# Mutating a nanobody against a MerR family regulator

The target is a MerR family DNA-binding transcriptional regulator from Cyanophyceae.

Target sequence: MSDSNLLAIGEVATALSRSIDTIRRWDRQGWLKPSVRQWDGTRLYRADYVAHFKRLLAQGAAPKEALEQIYAQYHTQPEKITAEAS

Starting nanobody, numbered sequentially along the chain: QVQLVQSGGGLVQAGGSLRLSCAASVRDVIPDLMGWYRQAPGKQRELVADIAKGGLTLYADSGKGRFTISRDNAKNTVYLQMNRLKPEDTAVYYCHADDLFNPALDAWGQGTQVTVSS

Computed backbone of the complex, before any changes:
């Protein structure tokens, strides 16, 4: 699936002023998960989720709290698997 | 630099409804987020509702279930429909735009007074 609103992990790290390792850790902890995961493991994040997550962090929410607020309102949670390459 | 021009607001009795509008001046780009904040006298400005370019919304608890944010990208305009208004909703409401990567798209509207009488 090609979507102009998707961000690679490096772009997410830049937008949130965090290291890529932090974004990977948040994925593992279930706090900020990719919206789409390609079969080669590439993480893609919806820009609108990242924008809302950033807004909540700026207001003082911890990452887990920000995730819980987003999930309570948006319903779409698991990453979508669009295609596998190899 | 983007400019945000607000309209709507005013005085309404408790239980009533208002619709706020905020039009962004188009400078080739649409902000990633647009939303509404409010500030009552003596209080800090607080988020009310926010909507991403793709339509995904987030609501603060204070207006949840009563307020609806929407966006018309063709008009570059965001709306806040406020229903079942209460006196504690009285505040100056500010439109805000933000962008993940472009700080020139960070802007505030001029503010509009909403007053809810009991």
């Amino acid at each position: 699936m090609s979507d102009s609103n998707l961000l690679a992990i490096g772009e997410v790290a830049t937008a949130l002023s965090r290291s890529i390792d932090t974004i990977r850790r948040w994925d593992r902890q279930g706090w900020l998960k990719p919206s789409v995961r390609q079969w080669d493991g590439t993480r893609l994040y919806r820009a609108d989720y990242v924008a809302h997550f950033k807004r909540l962090l700026a207001q003082g929410a911890a990452p887990k709290e920000a995730l819980e607020q987003i999930y309570a309102q948006y319903h779409t949670q698991p990453e979508k698997i669009t295609a596998e390459a190899s | 630099q983007v400019q945000l021009v607000q309209s709507g607001g005013g005085l309404v009795q408790a239980g009533g409804s208002l619709r706020l509008s905020c039009a962004a001046s188009v400078r080739d780009v649409i902000p990633d987020l647009m939303g509404w904040y409010r500030q009552a006298p003596g209080k800090q400005r607080e988020l009310v509702a926010d909507i991403a370019k793709g339509g995904l919304t987030l609501y603060a608890d204070s207006g949840k279930g009563r307020f609806t944010i929407s966006r018309d990208n063709a008009k570059n305009t965001v709306y806040l429909q406020m229903n079942r208004l209460k006196p504690e909703d009285t505040a100056v409401y500010y439109c805000h735009a933000d962008d993940l990567f472009n700080p020139a798209l960070d802007a505030w509207g001029q503010g509009t007074q909403v007053t809810v009488s009991s």

Every structure here is modelled, and each effect on binding comes from a calculation rather than an experiment.

## 1. Asp50Val

The binder's Asp50, in CDR2, lies against the target's His52 and Arg55 and forms a salt bridge with the arginine. What does Asp50Val do?

Prediction: It ranks far lower than the starting design, which remains the reference, the best design so far. No reliable pose emerges, probably because valine cannot pair with the arginine's charge.

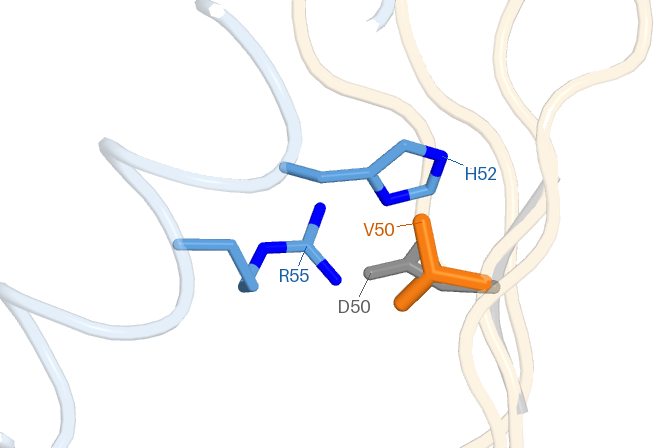
Asp50Val overlaid on the reference pose near target His52 and Arg55, with the old side chain gray, the new one orange and target residues blue. In every panel, a dashed line is a polar contact in that particular model; the text follows the consensus of the predictions, so the two can differ.

## 2. Leu100Arg

In the binder's CDR3, Leu100 rests on target Ala15, Ala47, Val50 and Ala51. How does Leu100Arg compare?

Prediction: The calculation strongly disfavors it and cannot place the binder confidently. A long, charged side chain probably suits this nonpolar patch poorly.

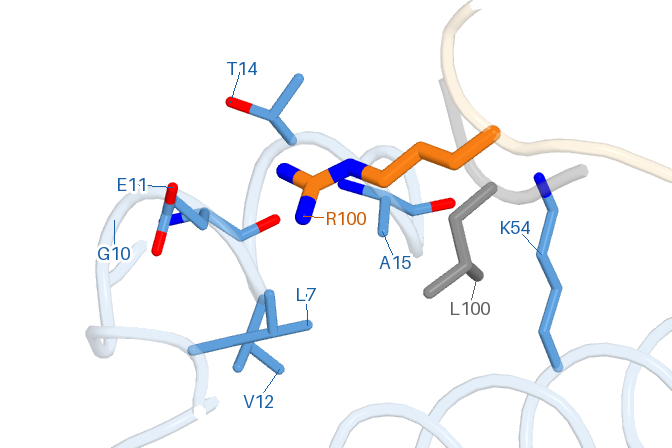
Leu100Arg overlaid on the reference pose near target Leu7, Ala15 and Lys54.

## 3. Thr57Met

Binder Thr57, in CDR2, only grazes target His52, Gln73 and Tyr74. What follows from Thr57Met?

Prediction: It scores above the reference and replaces it. Met57 packs against target Gln77 and makes a backbone hydrogen bond to it. The longer, flexible side chain seems to reach surface that threonine leaves unused.

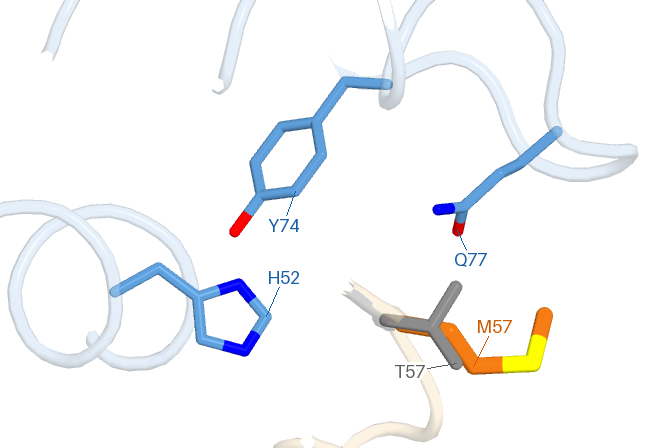
Thr57Met with target His52, Tyr74 and Gln77.

## 4. Gly54Asp

The binder's Gly54, also in CDR2, lightly brushes target Asp48. How does Gly54Asp fare?

Prediction: It ranks far lower, with no dependable pose. Placing a negative charge beside the target's aspartate plausibly causes repulsion.

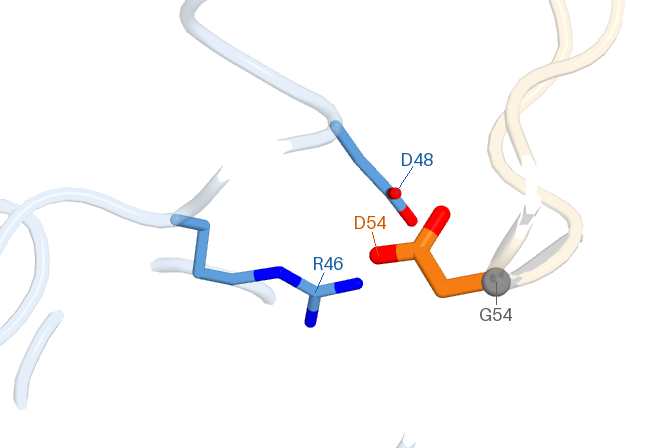
Gly54Asp overlaid on the reference pose near target Arg46 and Asp48.

## 5. Asp98Arg

Binder Asp98, in CDR3, forms a salt bridge with target Arg55. What is the effect of Asp98Arg?

Prediction: The mutation is predicted to impair binding severely, and the complex becomes uncertain. Reversing the charge likely turns attraction into repulsion from the target's Arg55 and neighboring Lys54.

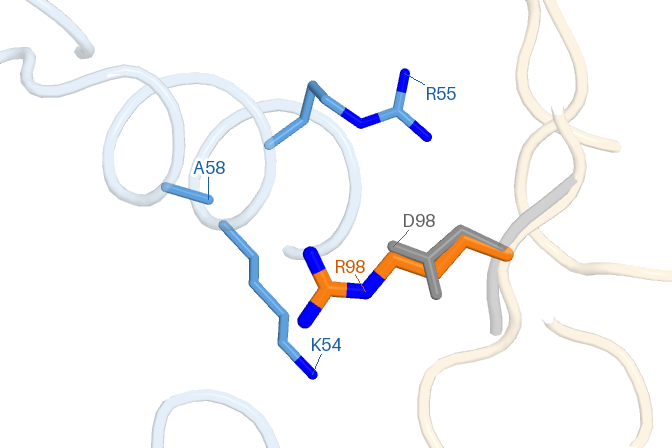
Asp98Arg overlaid on the reference pose near target Lys54, Arg55 and Ala58.

## 6. Asp50Val

With Met57 in the binder, Asp50 still packs against target Arg55 and forms a salt bridge with it. What does Asp50Val do in this setting?

Prediction: It scores far below the reference, again without a trustworthy pose. Met57 apparently cannot make up for the missing charge pair.

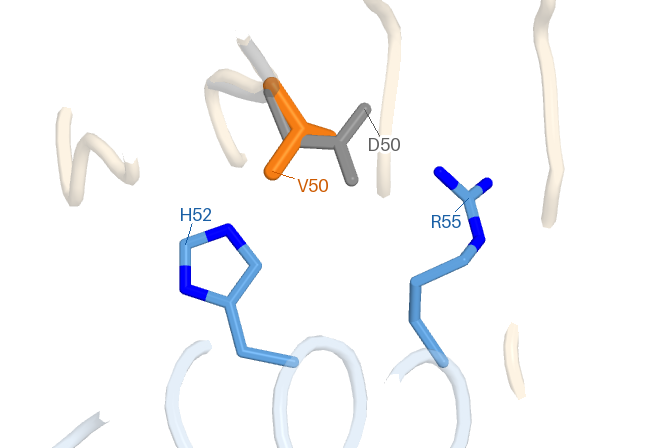
Asp50Val overlaid on the reference pose near target His52 and Arg55.

## 7. Asp32Glu

In CDR1, the binder's Asp32 makes only marginal contact with target Ala51. Where does Asp32Glu rank?

Prediction: It ranks about level with the reference and is not kept. Glu32 skims target Ala47, Asp48 and Ala51, while binder Leu56 picks up contact with target His52. Lengthening a peripheral side chain without changing its charge seems to matter little.

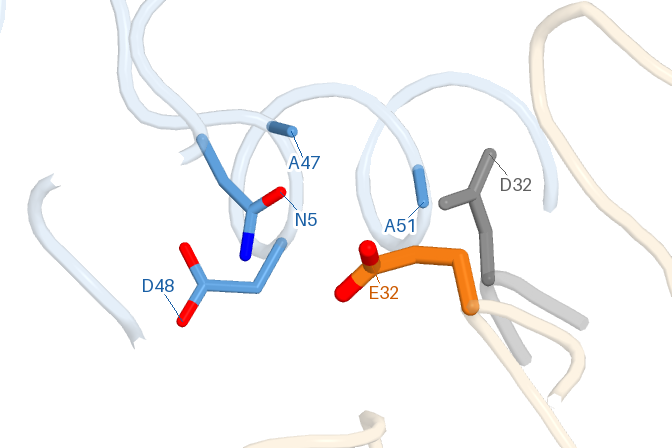
Asp32Glu with target Ala47, Asp48 and Ala51.

## 8. Leu58Phe

Binder Leu58, in CDR2, sits against target His52, Leu56 and Gln73. How does the calculation treat Leu58Phe?

Prediction: It strongly favors the mutation, making this the new reference. Phe58 keeps those contacts and adds target Arg55, Gln69 and Ile70, so the broad ring probably fills the site more completely.

Hydrogen bonds shift too. The binder's framework Tyr37 switches from target Arg55 to Gln59, and binder His96 loses its bond to Arg55. Binder Asp50 gains a bond to target His52, and the backbone of binder Gly55 gains one to target Asp48.

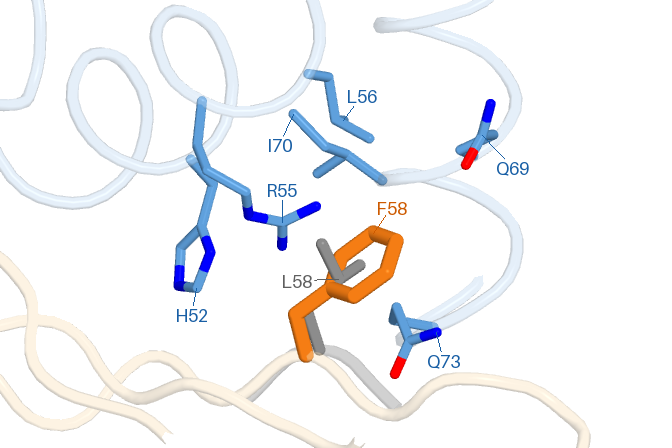
Leu58Phe with target His52, Arg55, Leu56, Gln69, Ile70 and Gln73.

## 9. Ala52Thr

The binder's Ala52, in CDR2, packs against target Asp48. What comes of Ala52Thr?

Prediction: It ranks higher and joins Met57 and Phe58 in the reference. Thr52 hydrogen-bonds to target Asp48 and packs against both it and His52, while binder Leu56 gains contact with target Tyr49. A small hydroxyl-bearing side chain suits the acidic partner. That seems to outweigh the loss of binder Gly55's backbone bond and of binder Leu33's packing on target Ala51 and His52.

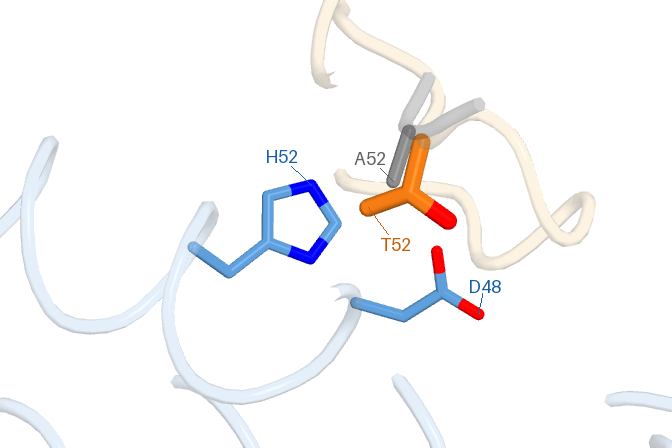
Ala52Thr with target Asp48 and His52.

## 10. Leu33His

Binder Leu33, in CDR1, now leans on target Arg55. How does Leu33His score?

Prediction: It falls far below the reference, and no convincing pose is found. Leucine may offer a nonpolar surface for the arginine's long side chain that a polar ring cannot match.

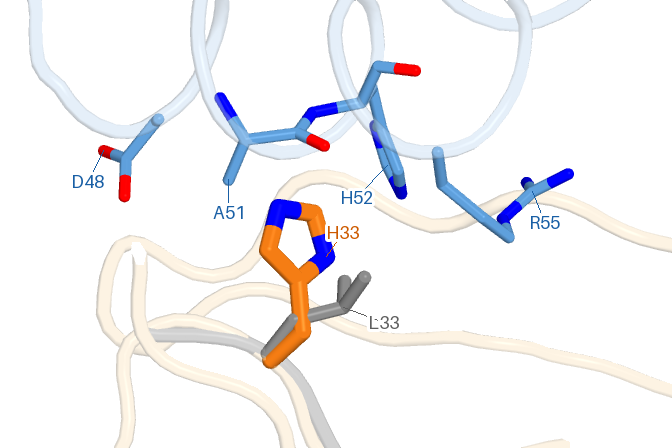
Leu33His overlaid on the reference pose near target Ala51, His52 and Arg55.

## 11. Phe101Ser

In CDR3, binder Phe101 covers target Leu7, Glu11, Thr14 and Ala15. What happens with Phe101Ser?

Prediction: It is heavily disfavored by the calculation, and the binder's placement becomes unreliable. Serine is probably too small and polar to cover the surface beneath the ring.

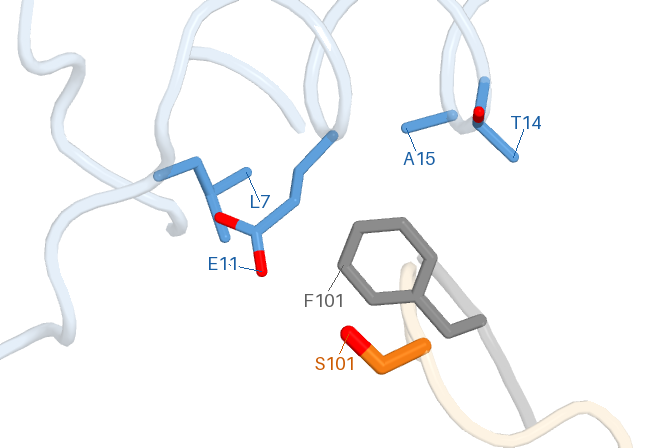
Phe101Ser with target Leu7, Glu11, Thr14 and Ala15.

## 12. Asp99Ser

The binder's Asp99, in CDR3, has only a glancing contact with target Lys54. How does Asp99Ser compare?

Prediction: The score is essentially unchanged, and the reference stays. Ser99 makes a backbone hydrogen bond to target Lys54. The aspartate's charge apparently contributes little here, despite the nearby lysine.

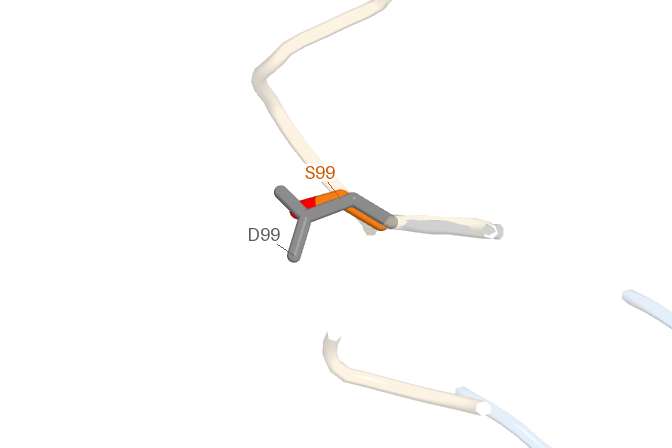
Asp99Ser, with no target residue close enough to be drawn.

## 13. Leu100Asn

Binder Leu100 now packs against target Lys54 as well as Ala15, Ala47, Val50 and Ala51. What does Leu100Asn bring?

Prediction: It ranks far lower. Asn100 still touches target Ala15 and Ala51 and hydrogen-bonds to the backbone of Ala47, but loses the packing on Ala47, Val50 and Lys54. Binder Asp98 gains a salt bridge with target Lys54. These polar gains seem unable to replace hydrophobic packing, consistent with the arginine in step 2.

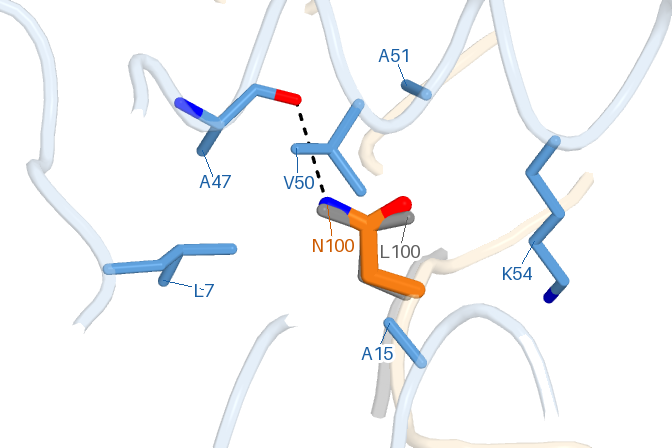
Leu100Asn with target Ala15, Ala47, Val50, Ala51 and Lys54.

## 14. Tyr59Pro

At the end of CDR2, binder Tyr59 makes a backbone hydrogen bond to target Gln73. How does Tyr59Pro fare?

Prediction: The calculation strongly disfavors it and settles on no confident pose. Proline removes the aromatic ring and the backbone NH while restricting the chain's shape, and any of these changes could contribute.

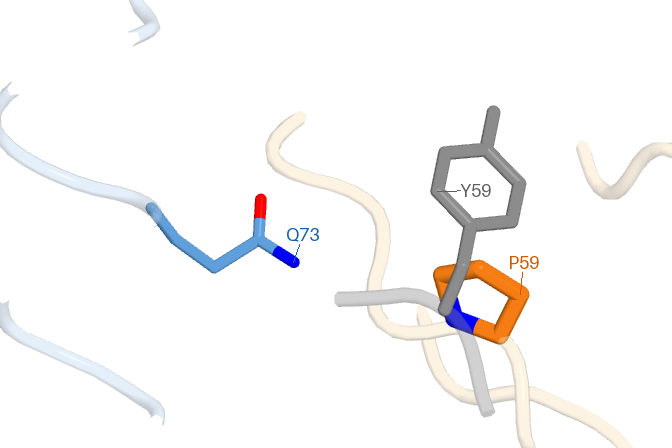
Tyr59Pro with target Gln73.

## 15. Thr52Ile

Binder Thr52 hydrogen-bonds to target Asp48 and packs against it and His52. What is the effect of Thr52Ile?

Prediction: It scores far below the reference, leaving the pose uncertain. Isoleucine has no hydroxyl, but neither does the original alanine, which is accommodated. Extra nonpolar bulk beside the target's aspartate is therefore a likely part of the problem.

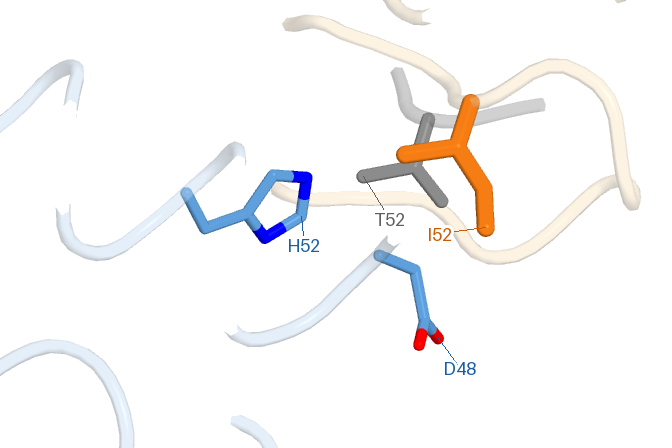
Thr52Ile with target Asp48 and His52.

## 16. Gly54Ala

In the current reference, the backbone of binder Gly54 hydrogen-bonds to target Asp48. Where does Gly54Ala land?

Prediction: It roughly ties the reference and is not carried forward. Ala54 only brushes target Asp3, Ser4, Arg46, Asp48 and Lys80, without the hydrogen bond. Binder Leu56 loses contact with target Tyr49, and binder Phe58 with target Arg55. Since a methyl group is tolerated, the penalty in step 4 probably reflects aspartate's charge or size more than a need for glycine.

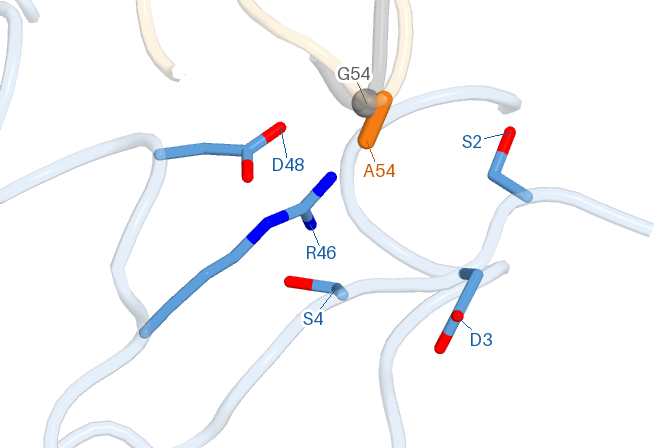
Gly54Ala with target Asp3, Ser4, Arg46 and Asp48.

## 17. Phe101Trp

Binder Phe101 lies across target Leu7, Glu11, Thr14 and Ala15. How does Phe101Trp rank?

Prediction: It ranks lower than the reference. Trp101 touches the same residues, but binder Leu100 trades its packing on target Lys54 for a backbone hydrogen bond, and binder Leu56 loses contact with target Tyr49. The larger ring may disturb the fit without reaching new partners.

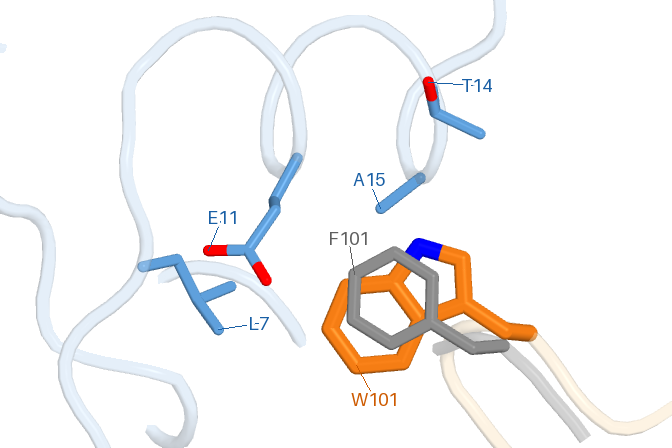
Phe101Trp with target Leu7, Glu11, Thr14 and Ala15.

## 18. Tyr59Glu

Binder Tyr59 meets target Gln73 through a backbone hydrogen bond. What follows from Tyr59Glu?

Prediction: It is predicted to impair binding greatly. Glu59 keeps the bond, so the contacts do not explain the drop. Together with the proline result, this suggests that tyrosine's side chain matters, perhaps by supporting the binder's own structure.

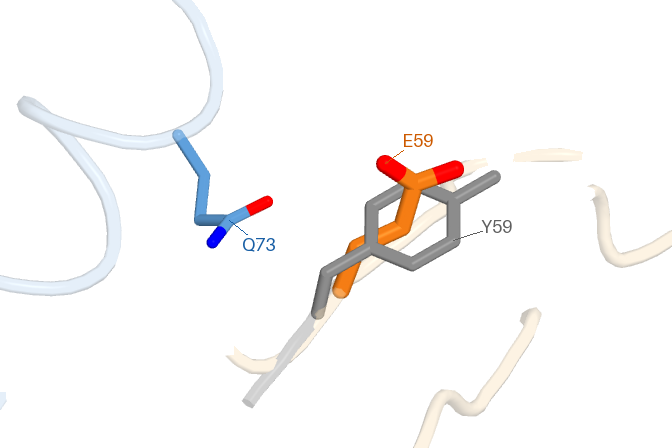
Tyr59Glu with target Gln73.

## 19. Leu33Asn

The binder's Leu33 packs against target Arg55. What does the calculation make of Leu33Asn?

Prediction: It scores far below the reference and yields no reliable pose. Asparagine is close to leucine in size, so this result and the histidine in step 10 point to a preference for a nonpolar side chain.

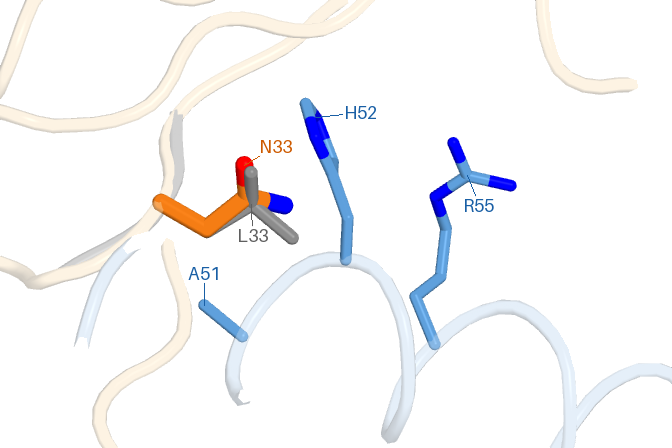
Leu33Asn overlaid on the reference pose near target Ala51, His52 and Arg55.

## The final design and what the target wants

The best design is Ala52Thr/Thr57Met/Leu58Phe. It ranks far higher than the start and has a confidently predicted interface, with the largest gain coming from Leu58Phe.

Final sequence: QVQLVQSGGGLVQAGGSLRLSCAASVRDVIPDLMGWYRQAPGKQRELVADITKGGLMFYADSGKGRFTISRDNAKNTVYLQMNRLKPEDTAVYYCHADDLFNPALDAWGQGTQVTVSS

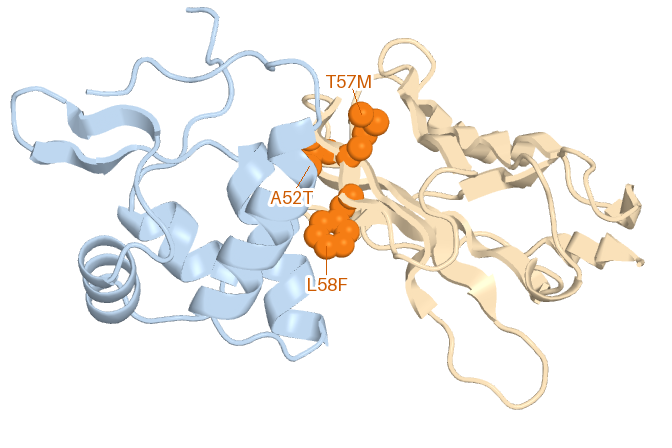
The final complex, with the target pale blue, the binder pale orange and the side chains that differ from the start as orange spheres.

Around target His52 and Arg55, the predictions favor both charge pairing and nonpolar packing: aspartate at binder position 50, leucine at 33 and phenylalanine at 58. They also favor threonine at binder position 52 to bond with target Asp48, methionine at 57 to reach target Gln77, and tyrosine at 59 beside target Gln73. In CDR3, they prefer Leu100 on the target's alanine-rich patch and Phe101 across target Leu7, Glu11, Thr14 and Ala15.

The calculation disfavors polar replacements at binder positions 33, 100 and 101, valine at 50, arginine at 98, and proline or glutamate at 59. Near target Asp48, it penalizes aspartate at binder position 54 and isoleucine at 52. Binder positions 32, 54 and 99 tolerate the modest changes to glutamate, alanine and serine, respectively. Added size is favored where it reaches new target surface, as with Met57 and Phe58, and disfavored with Trp101, which reaches no new residues.